# Designing a nanobody against a Pseudomonas DUF1652 protein

A surface that mixes hydrocarbon with polar groups poses a chemical problem: a binder must cover the greasy parts without stranding charges or hydrogen-bonding groups that water had satisfied. The site considered here, on a DUF1652 domain-containing protein from Pseudomonas, was such a surface, formed by helices and adjoining loops.

Target sequence: MFLSALELRNIIESSFLPKRCQCTLSPDLSMTIKVYSDRKTDHLDLMVTGINAKHLNGCREINDLIAELRVDMQNKAEVQTLHPDRKAL

Starting nanobody (VHH): QVQLQESGGGLVQPGGSLRLSCAASGSTSGILNMGWYRQAPGKQRELVAAIDDDGDSGYADSVKGRFTISRDNAKNTVYLQMNSLKPEDTAVYYCTAFDLSSLHLYWGQGTQVTVSS

Backbone model:
């Protein structure tokens, strides 16, 4: 069973509620995730670019990604100004 | 699996209050957030409020200051206190829970809220 780009995006965005999350997926399956500090402001708690979505085809892989992003968000709440592209794995 | 049990809907006059409840049961240890969506006749479903496992909450602009989401200490039940209700708040309200282990957003059956003058 395959997840569509829309389904993958919805899963990731819903996992960060109540925070606003913008997940975009490019045609080359490179994914960008922005998590905002609340629903009104443009302050980011997390920005990760260049995520390789080619291997996000199973529950374990997606679960591991979300868990990693949540840890990164907690760690980056104090250091979010300088490293938007350093989390591209 | 997660099951959601909603209660507290009903008919109320403008300016009145209602409190919605939603109890989650089943495999609840993986729930990252819970919330409320609503859908009025002829409209798309919209997020009303959500609260995460750290207790942080967020609201749609249309309900800020009037609605409050909260949860009890057990983390398995959320409430939506709706004050100063307006006719435009009339909708079916759906409880949701996002579960990380299944990667699924669970939905309750919905409870009708009607605000009529």
């Amino acid at each position: 069973m395959f997840l569509s780009a829309l389904e993958l995006r919805n899963i990731i965005e819903s996992s960060f509620l109540p925070k606003r999350c913008q997940c975009t997926l490019s045609p080359d399956l490179s994914m960008t995730i922005k998590v905002y500090s609340d629903r009104k402001t443009d302050h980011l708690d997390l920005m990760v670019t260049g995520i390789n979505a080619k291997h996000l085809n199973g529950c374990r892989e997606i679960n591991d990604l979300i868990a990693e992003l949540r840890v990164d968000m907690q760690n980056k709440a104090e250091v979010q100004t300088l490293h938007p592209d350093r989390k591209a794995l | 699996q997660v099951q959601l049990q909603e209660s507290g809907g009903g008919l109320v006059q403008p300016g009145g209050s209602l409190r919605l409840s939603c109890a989650a049961s089943g495999s609840t240890s993986g729930i990252l957030n819970m919330g409320w969506y609503r859908q009025a006749p002829g409209k798309q479903r919209e997020l009303v409020a959500a609260i995460d496992d750290d207790g942080d909450s967020g609201y749609a602009d249309s309900v800020k200051g009037r609605f409050t989401i909260s949860r009890d200490n057990a983390k398995n039940t959320v409430y939506l206190q709706m004050n100063s209700l307006k006719p435009e708040d009339t909708a079916v309200y759906y409880c949701t829970a996002f579960d990380l282990s299944s990667l699924h957003l669970y939905w309750g059956q919905g409870t009708q809220v009607t605000v009529s003058s």

Residues are numbered sequentially along each chain, not by an antibody scheme. All structures and effects described here were predicted by modelling, not measured in experiments.

The starting nanobody used all three binding loops. CDR1 met the target around S14 to L17 and at R70, CDR2 lay against the target's P18 and R70, and CDR3 covered the helical surface bearing I11, C59, I62, N63 and I66. Every change below was made in the binder, and each mutant was compared with the working design, the best one up to that point.

## N33->F

N33->F, in CDR1, was predicted to impair binding severely. The binder's asparagine had hydrogen-bonded to the backbone of the target's S14, S15 and L17 while resting against L17. The mutant had no reliable bound structure. A phenyl ring is bulkier than an amide and cannot make those bonds, so it probably left the backbone without a partner.

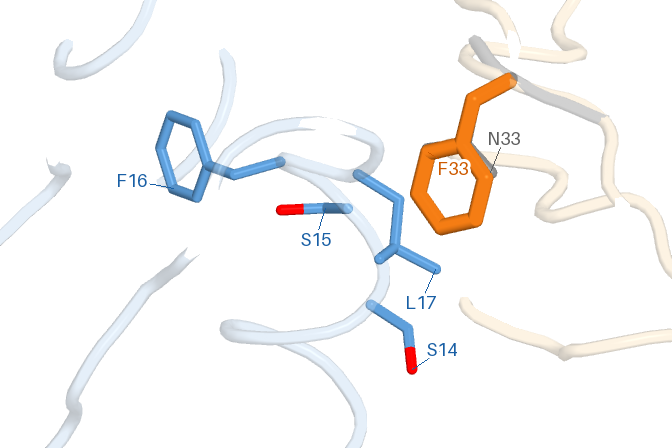
N33->F is overlaid on the earlier pose near target S14 to L17, with the old side chain gray, the new one orange and target residues blue. Only one of the repeated predictions is pictured each time, with dashes for its possible hydrogen bonds; the description keeps to bonds found in a majority of the models.

## L32->S and N33->R

The calculation strongly disfavored the CDR1 pair L32->S and N33->R, and could not place the mutant with confidence. The binder's L32 had lain against the target's R70, a contact that serine is poorly built to make. Arginine can donate hydrogen bonds, but may have been too long to replace those of N33. The two effects could not be separated.

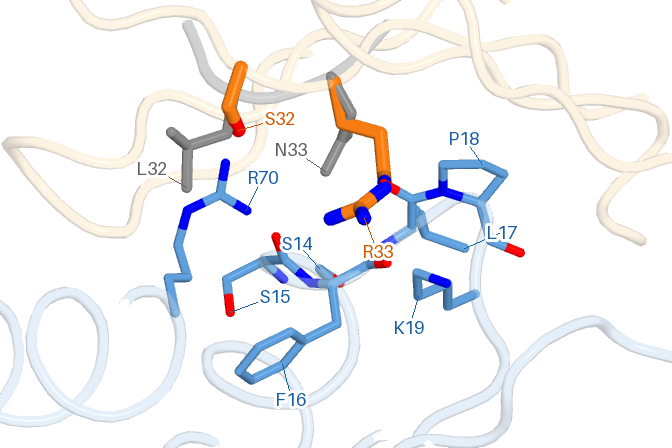
L32->S and N33->R are overlaid on the earlier pose near target S14 to K19 and R70.

## N33->F and L103->G

Combining N33->F with L103->G in CDR3 made the modelled interaction far weaker, with no dependable binding geometry. Glycine removed the side chain that had covered the target's I11, C59 and I62. Because N33->F was already damaging alone, this mutant revealed little about position 103.

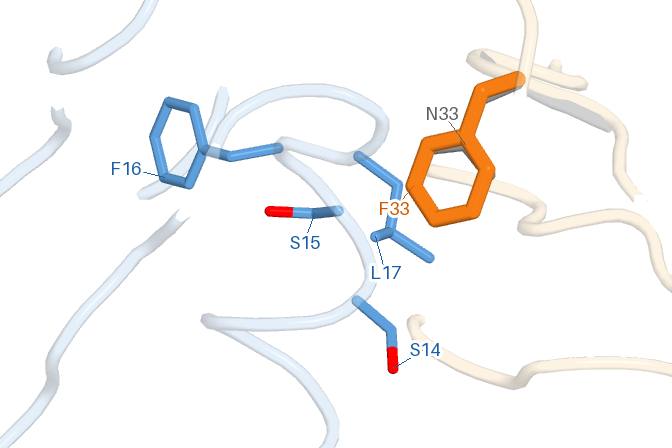
N33->F is overlaid on the earlier pose beside target S14, S15, F16 and L17.

## L103->Y

On its own, L103->Y was predicted to diminish binding sharply. The binder's leucine had fitted against the largely nonpolar patch of target I11, C59 and I62, whereas the tyrosine mutant found no convincing position. A long, rigid ring with a hydroxyl tip was probably too much for that space.

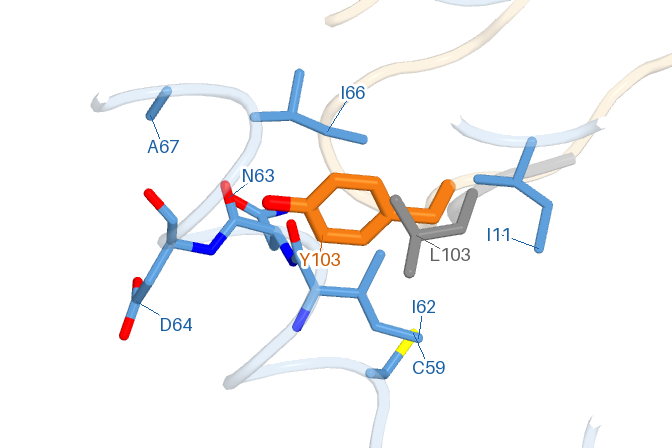
L103->Y is overlaid on the earlier pose among target I11, C59, I62, N63 and I66.

## S57->T and L105->M

S57->T in CDR2, together with L105->M in CDR3, was predicted to improve binding. Threonine grazed the target's P18 just as serine had. Methionine kept leucine's light contact with target S14 and also reached L17, perhaps because its unbranched chain is more flexible. These small differences did not establish which change mattered. Both entered the working design.

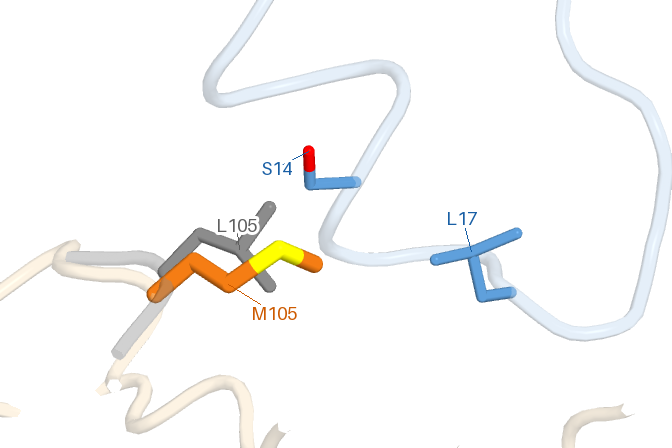
L105->M is shown beside target S14 and L17.

## A50->Y and D52->E

The CDR2 changes A50->Y and D52->E were heavily disfavored by the calculation. Both original residues had sat against the target's P18, and the mutant yielded no trustworthy complex. Each replacement was larger, tyrosine greatly so, which suggested crowding around the proline without showing which was responsible.

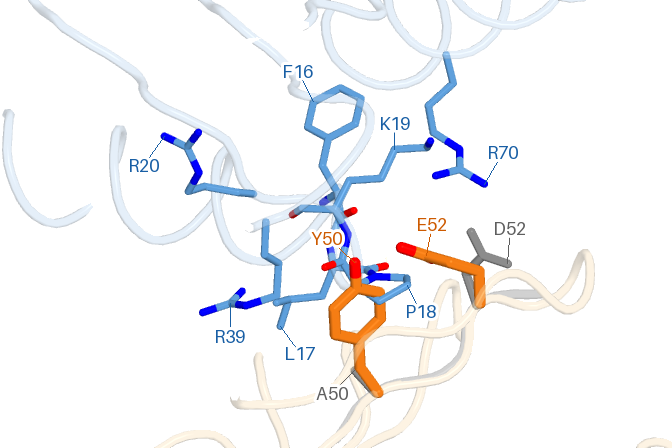
A50->Y and D52->E are overlaid on the earlier pose near target F16 to R20, R39 and R70.

## D56->G and T57->S

With D56->G and T57->S in CDR2, predicted binding stayed about the same. Glycine lost the aspartate's faint contact with target K19 but still brushed P18, while serine lightly touched P18 and now D38. Such glancing contacts apparently contributed little, and neither change was kept.

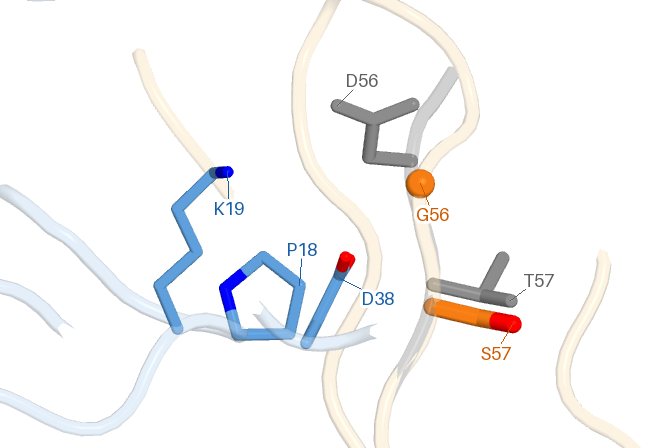
D56->G and T57->S are shown near target P18, K19 and D38.

## I51->M

I51->M, also in CDR2, left the modelled interaction essentially unchanged. Both side chains only skimmed the target's P18, so exchanging one nonpolar residue for another altered little at the interface. The working design retained isoleucine.

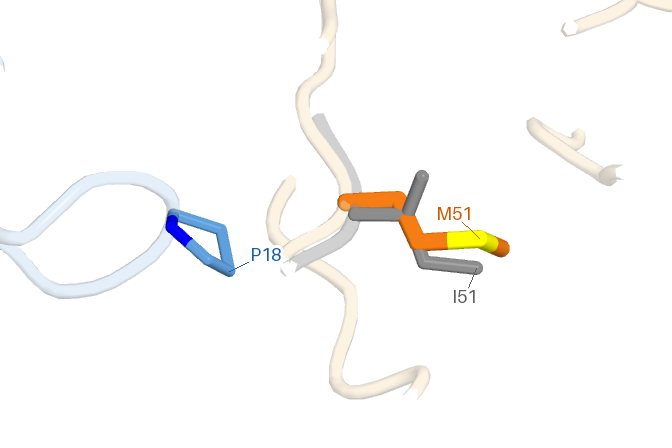
I51->M is shown near target P18.

## A50->V

A50->V was predicted to impair binding. Valine maintained the binder's contact with target P18 and added one with L17, so the loss was not evident from the contacts alone. Its branched side chain may have been too wide for a space that alanine already filled. Touching more of the target was no guarantee of a better fit.

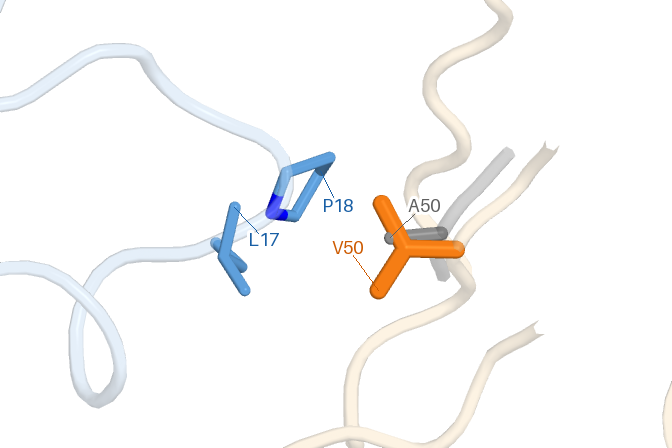
A50->V is shown against target L17 and P18.

## I51->E

The calculation was largely indifferent to I51->E. Glutamate made the same marginal contact with target P18 as isoleucine. That even a charge was tolerated suggested that this side chain played little part in recognition. The change was not adopted.

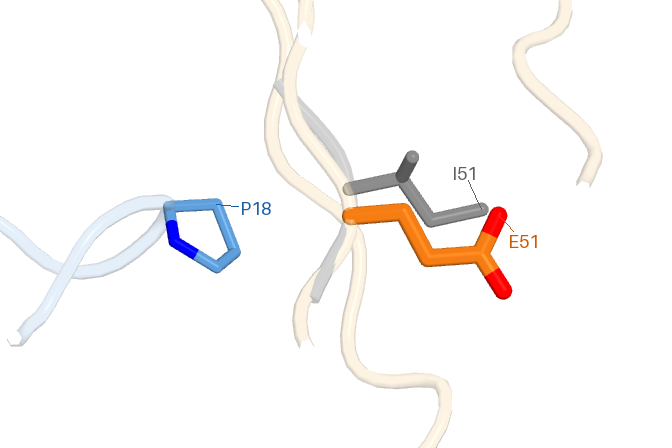
I51->E is shown near target P18.

## N33->Y

Under N33->Y, the modelled interaction became much weaker. In the working design, asparagine hydrogen-bonded to the backbone of target S14 and L17; with tyrosine, no credible complex emerged. Tyrosine has a hydrogen-bonding group, but holds it at the far end of a ring, presumably well beyond where the amide had acted.

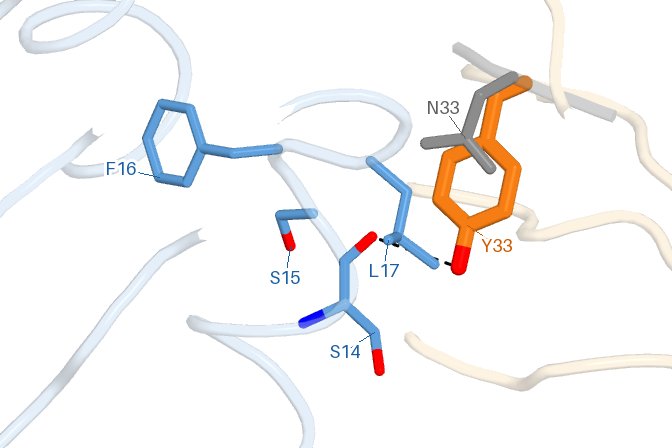
N33->Y is shown beside target S14, S15, F16 and L17.

## D56->F

D56->F was predicted to boost binding. Where the binder's aspartate had only brushed the target's P18 and K19, phenylalanine packed against both. An aromatic face suits the ring of proline and the hydrocarbon stem of lysine. Since the earlier mutant with glycine here had brought no gain, added packing was a likelier cause than removal of the charge. F56 joined the working design.

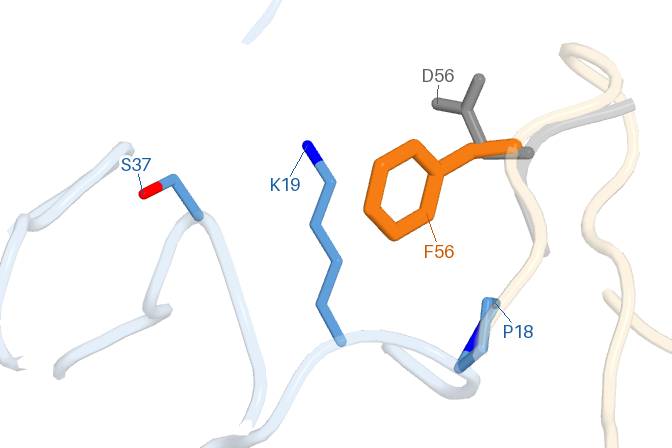
D56->F is shown with target P18, K19 and S37.

## L32->M and N33->Y

A large loss of binding was predicted for L32->M with N33->Y. The binder's L32 had by now been resting on target S15 as well as R70, and N33 had bonded to the neighboring backbone. The mutant could not be positioned reliably. N33->Y alone had done comparable harm, so methionine offered no rescue, and its own effect remained unknown.

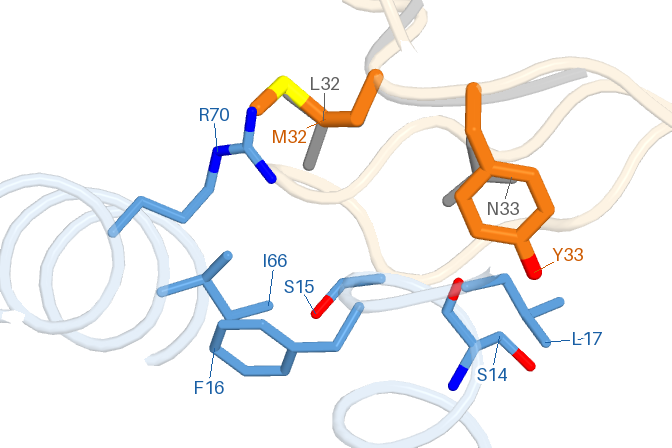
L32->M and N33->Y are overlaid on the earlier pose near target S14 to L17, I66 and R70.

## D53->Y and F98->H

D53->Y in CDR2 and F98->H in CDR3 were together predicted to impair binding greatly, leaving the binding mode uncertain. The binder's D53 had formed a salt bridge with target R70, and F98 had covered I11, S14 and S15. Tyrosine removed the complementary charge, while histidine put a smaller, polar ring against the helix. Either could have accounted for the loss.

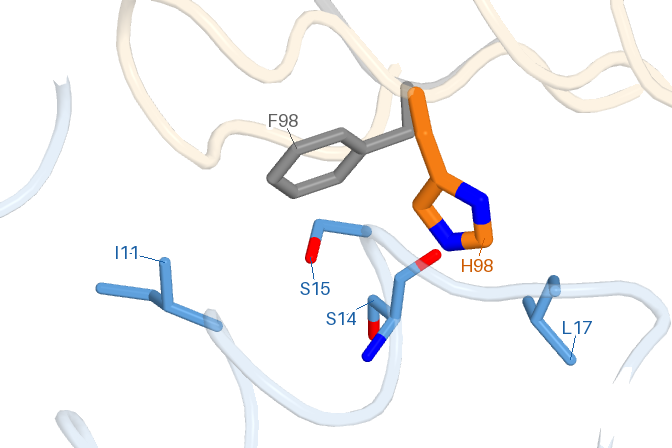
F98->H is overlaid on the earlier pose beside target I11, S14, S15 and L17.

## I51->M and L103->V

The modelled interaction grew stronger with I51->M and L103->V. M51 again only skimmed target P18. V103 gave up leucine's contact with I11, kept C59 and I62, and gained N63. Elsewhere, the binder's M105 settled onto target S14, while L32 lost its packing on S15.

As I51->M had been neutral in an earlier design, valine was the more probable source of the gain. A shorter aliphatic side chain may have let CDR3 seat better, consistent with the poor result for tyrosine here. Both changes were carried forward.

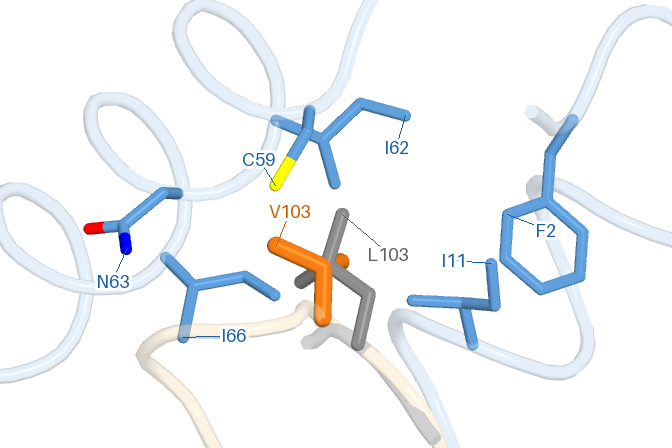
L103->V is shown among target F2, I11, C59, I62, N63 and I66.

## D99->S and S101->R

The CDR3 pair D99->S and S101->R made no appreciable difference to predicted binding. Position 99 had no persistent target contact with either residue, and arginine, like serine, merely grazed target C59 and N63. The shift in charge evidently found no partner, and the working design stood.

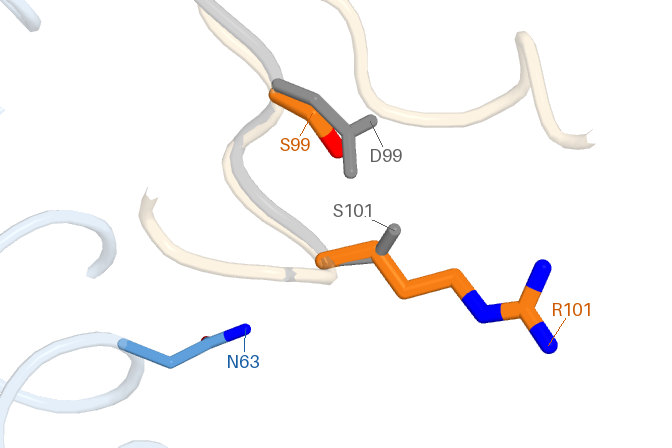
D99->S and S101->R are shown near target N63.

## N33->I and F98->V

N33->I with F98->V was strongly disfavored by the calculation, which gave no well-defined complex. Isoleucine is close to asparagine in size but cannot reproduce its side-chain hydrogen bonds to the target backbone. Valine offered much less surface than phenylalanine to target I11, S14 and S15. Both losses were plausible, and neither was isolated.

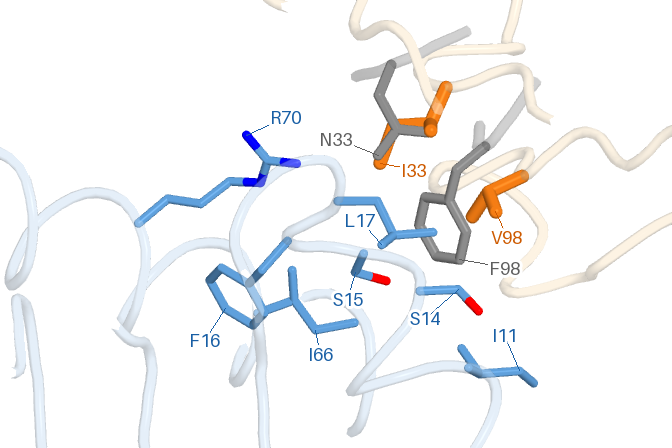
N33->I and F98->V are overlaid on the earlier pose near target I11, S14 to L17, I66 and R70.

## A50->G and L100->V

A50->G in CDR2 with L100->V in CDR3 was predicted to diminish binding drastically. Glycine reduced the packing on target P18 to a light touch. V100 preserved leucine's backbone hydrogen bond to target N63 and its contacts with N63 and I66, but the binder's M105 no longer packed on S14. Losing the alanine methyl may have left a gap, although the shorter valine could also have contributed. Neither change was retained.

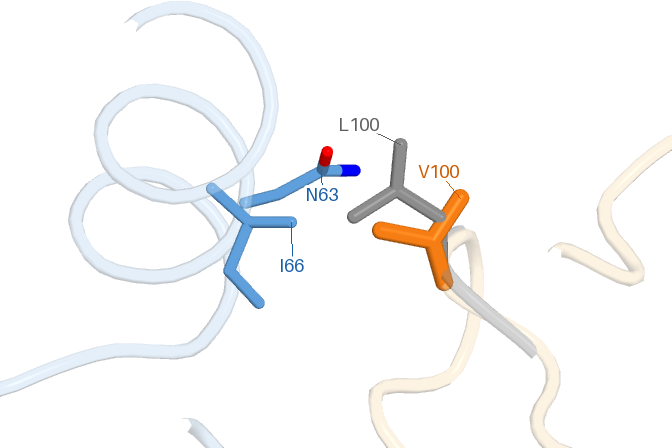
L100->V is shown beside target N63 and I66.

## The resulting design

The best design overall carried I51->M, D56->F, S57->T, L103->V and L105->M. It was predicted to bind far better than the starting nanobody, with a confidently modelled interface in which framework residues Y37 and L47 also rested on the target's L17 and R39, respectively.

Final sequence: QVQLQESGGGLVQPGGSLRLSCAASGSTSGILNMGWYRQAPGKQRELVAAMDDDGFTGYADSVKGRFTISRDNAKNTVYLQMNSLKPEDTAVYYCTAFDLSSVHMYWGQGTQVTVSS

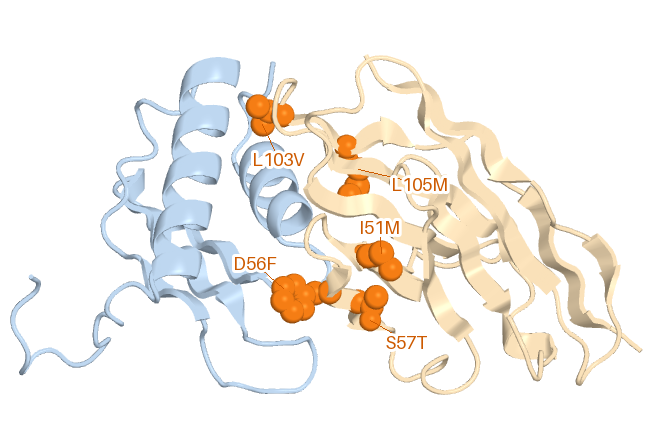
The final complex is shown with the target pale blue, the binder pale orange and the side chains that differ from the start as orange spheres.

## What the predictions favored at this site

The predictions favored a compact amide at binder position 33, hydrogen-bonded to the target backbone at S14, S15 and L17. Every mutant lacking this asparagine fared far worse. Around the target's P18, they favored alanine at position 50 and an aromatic ring at 56, which also covered K19. Against the target's C59, I62 and N63, position 103 did best with a small aliphatic side chain, valine.

The best design also kept F98 over target I11, S14 and S15, L100 on N63 and I66, D52 on P18, and L32 and the acidic D53 at R70. These were altered only in pairs with other changes, so their individual importance was less certain, as was that of M105 at S14. Positions 51, 99 and 101 appeared tolerant.

The changes to avoid, by these calculations, were replacing N33, enlarging A50, placing a bulky ring at 103, and shrinking positions 50 and 100 together.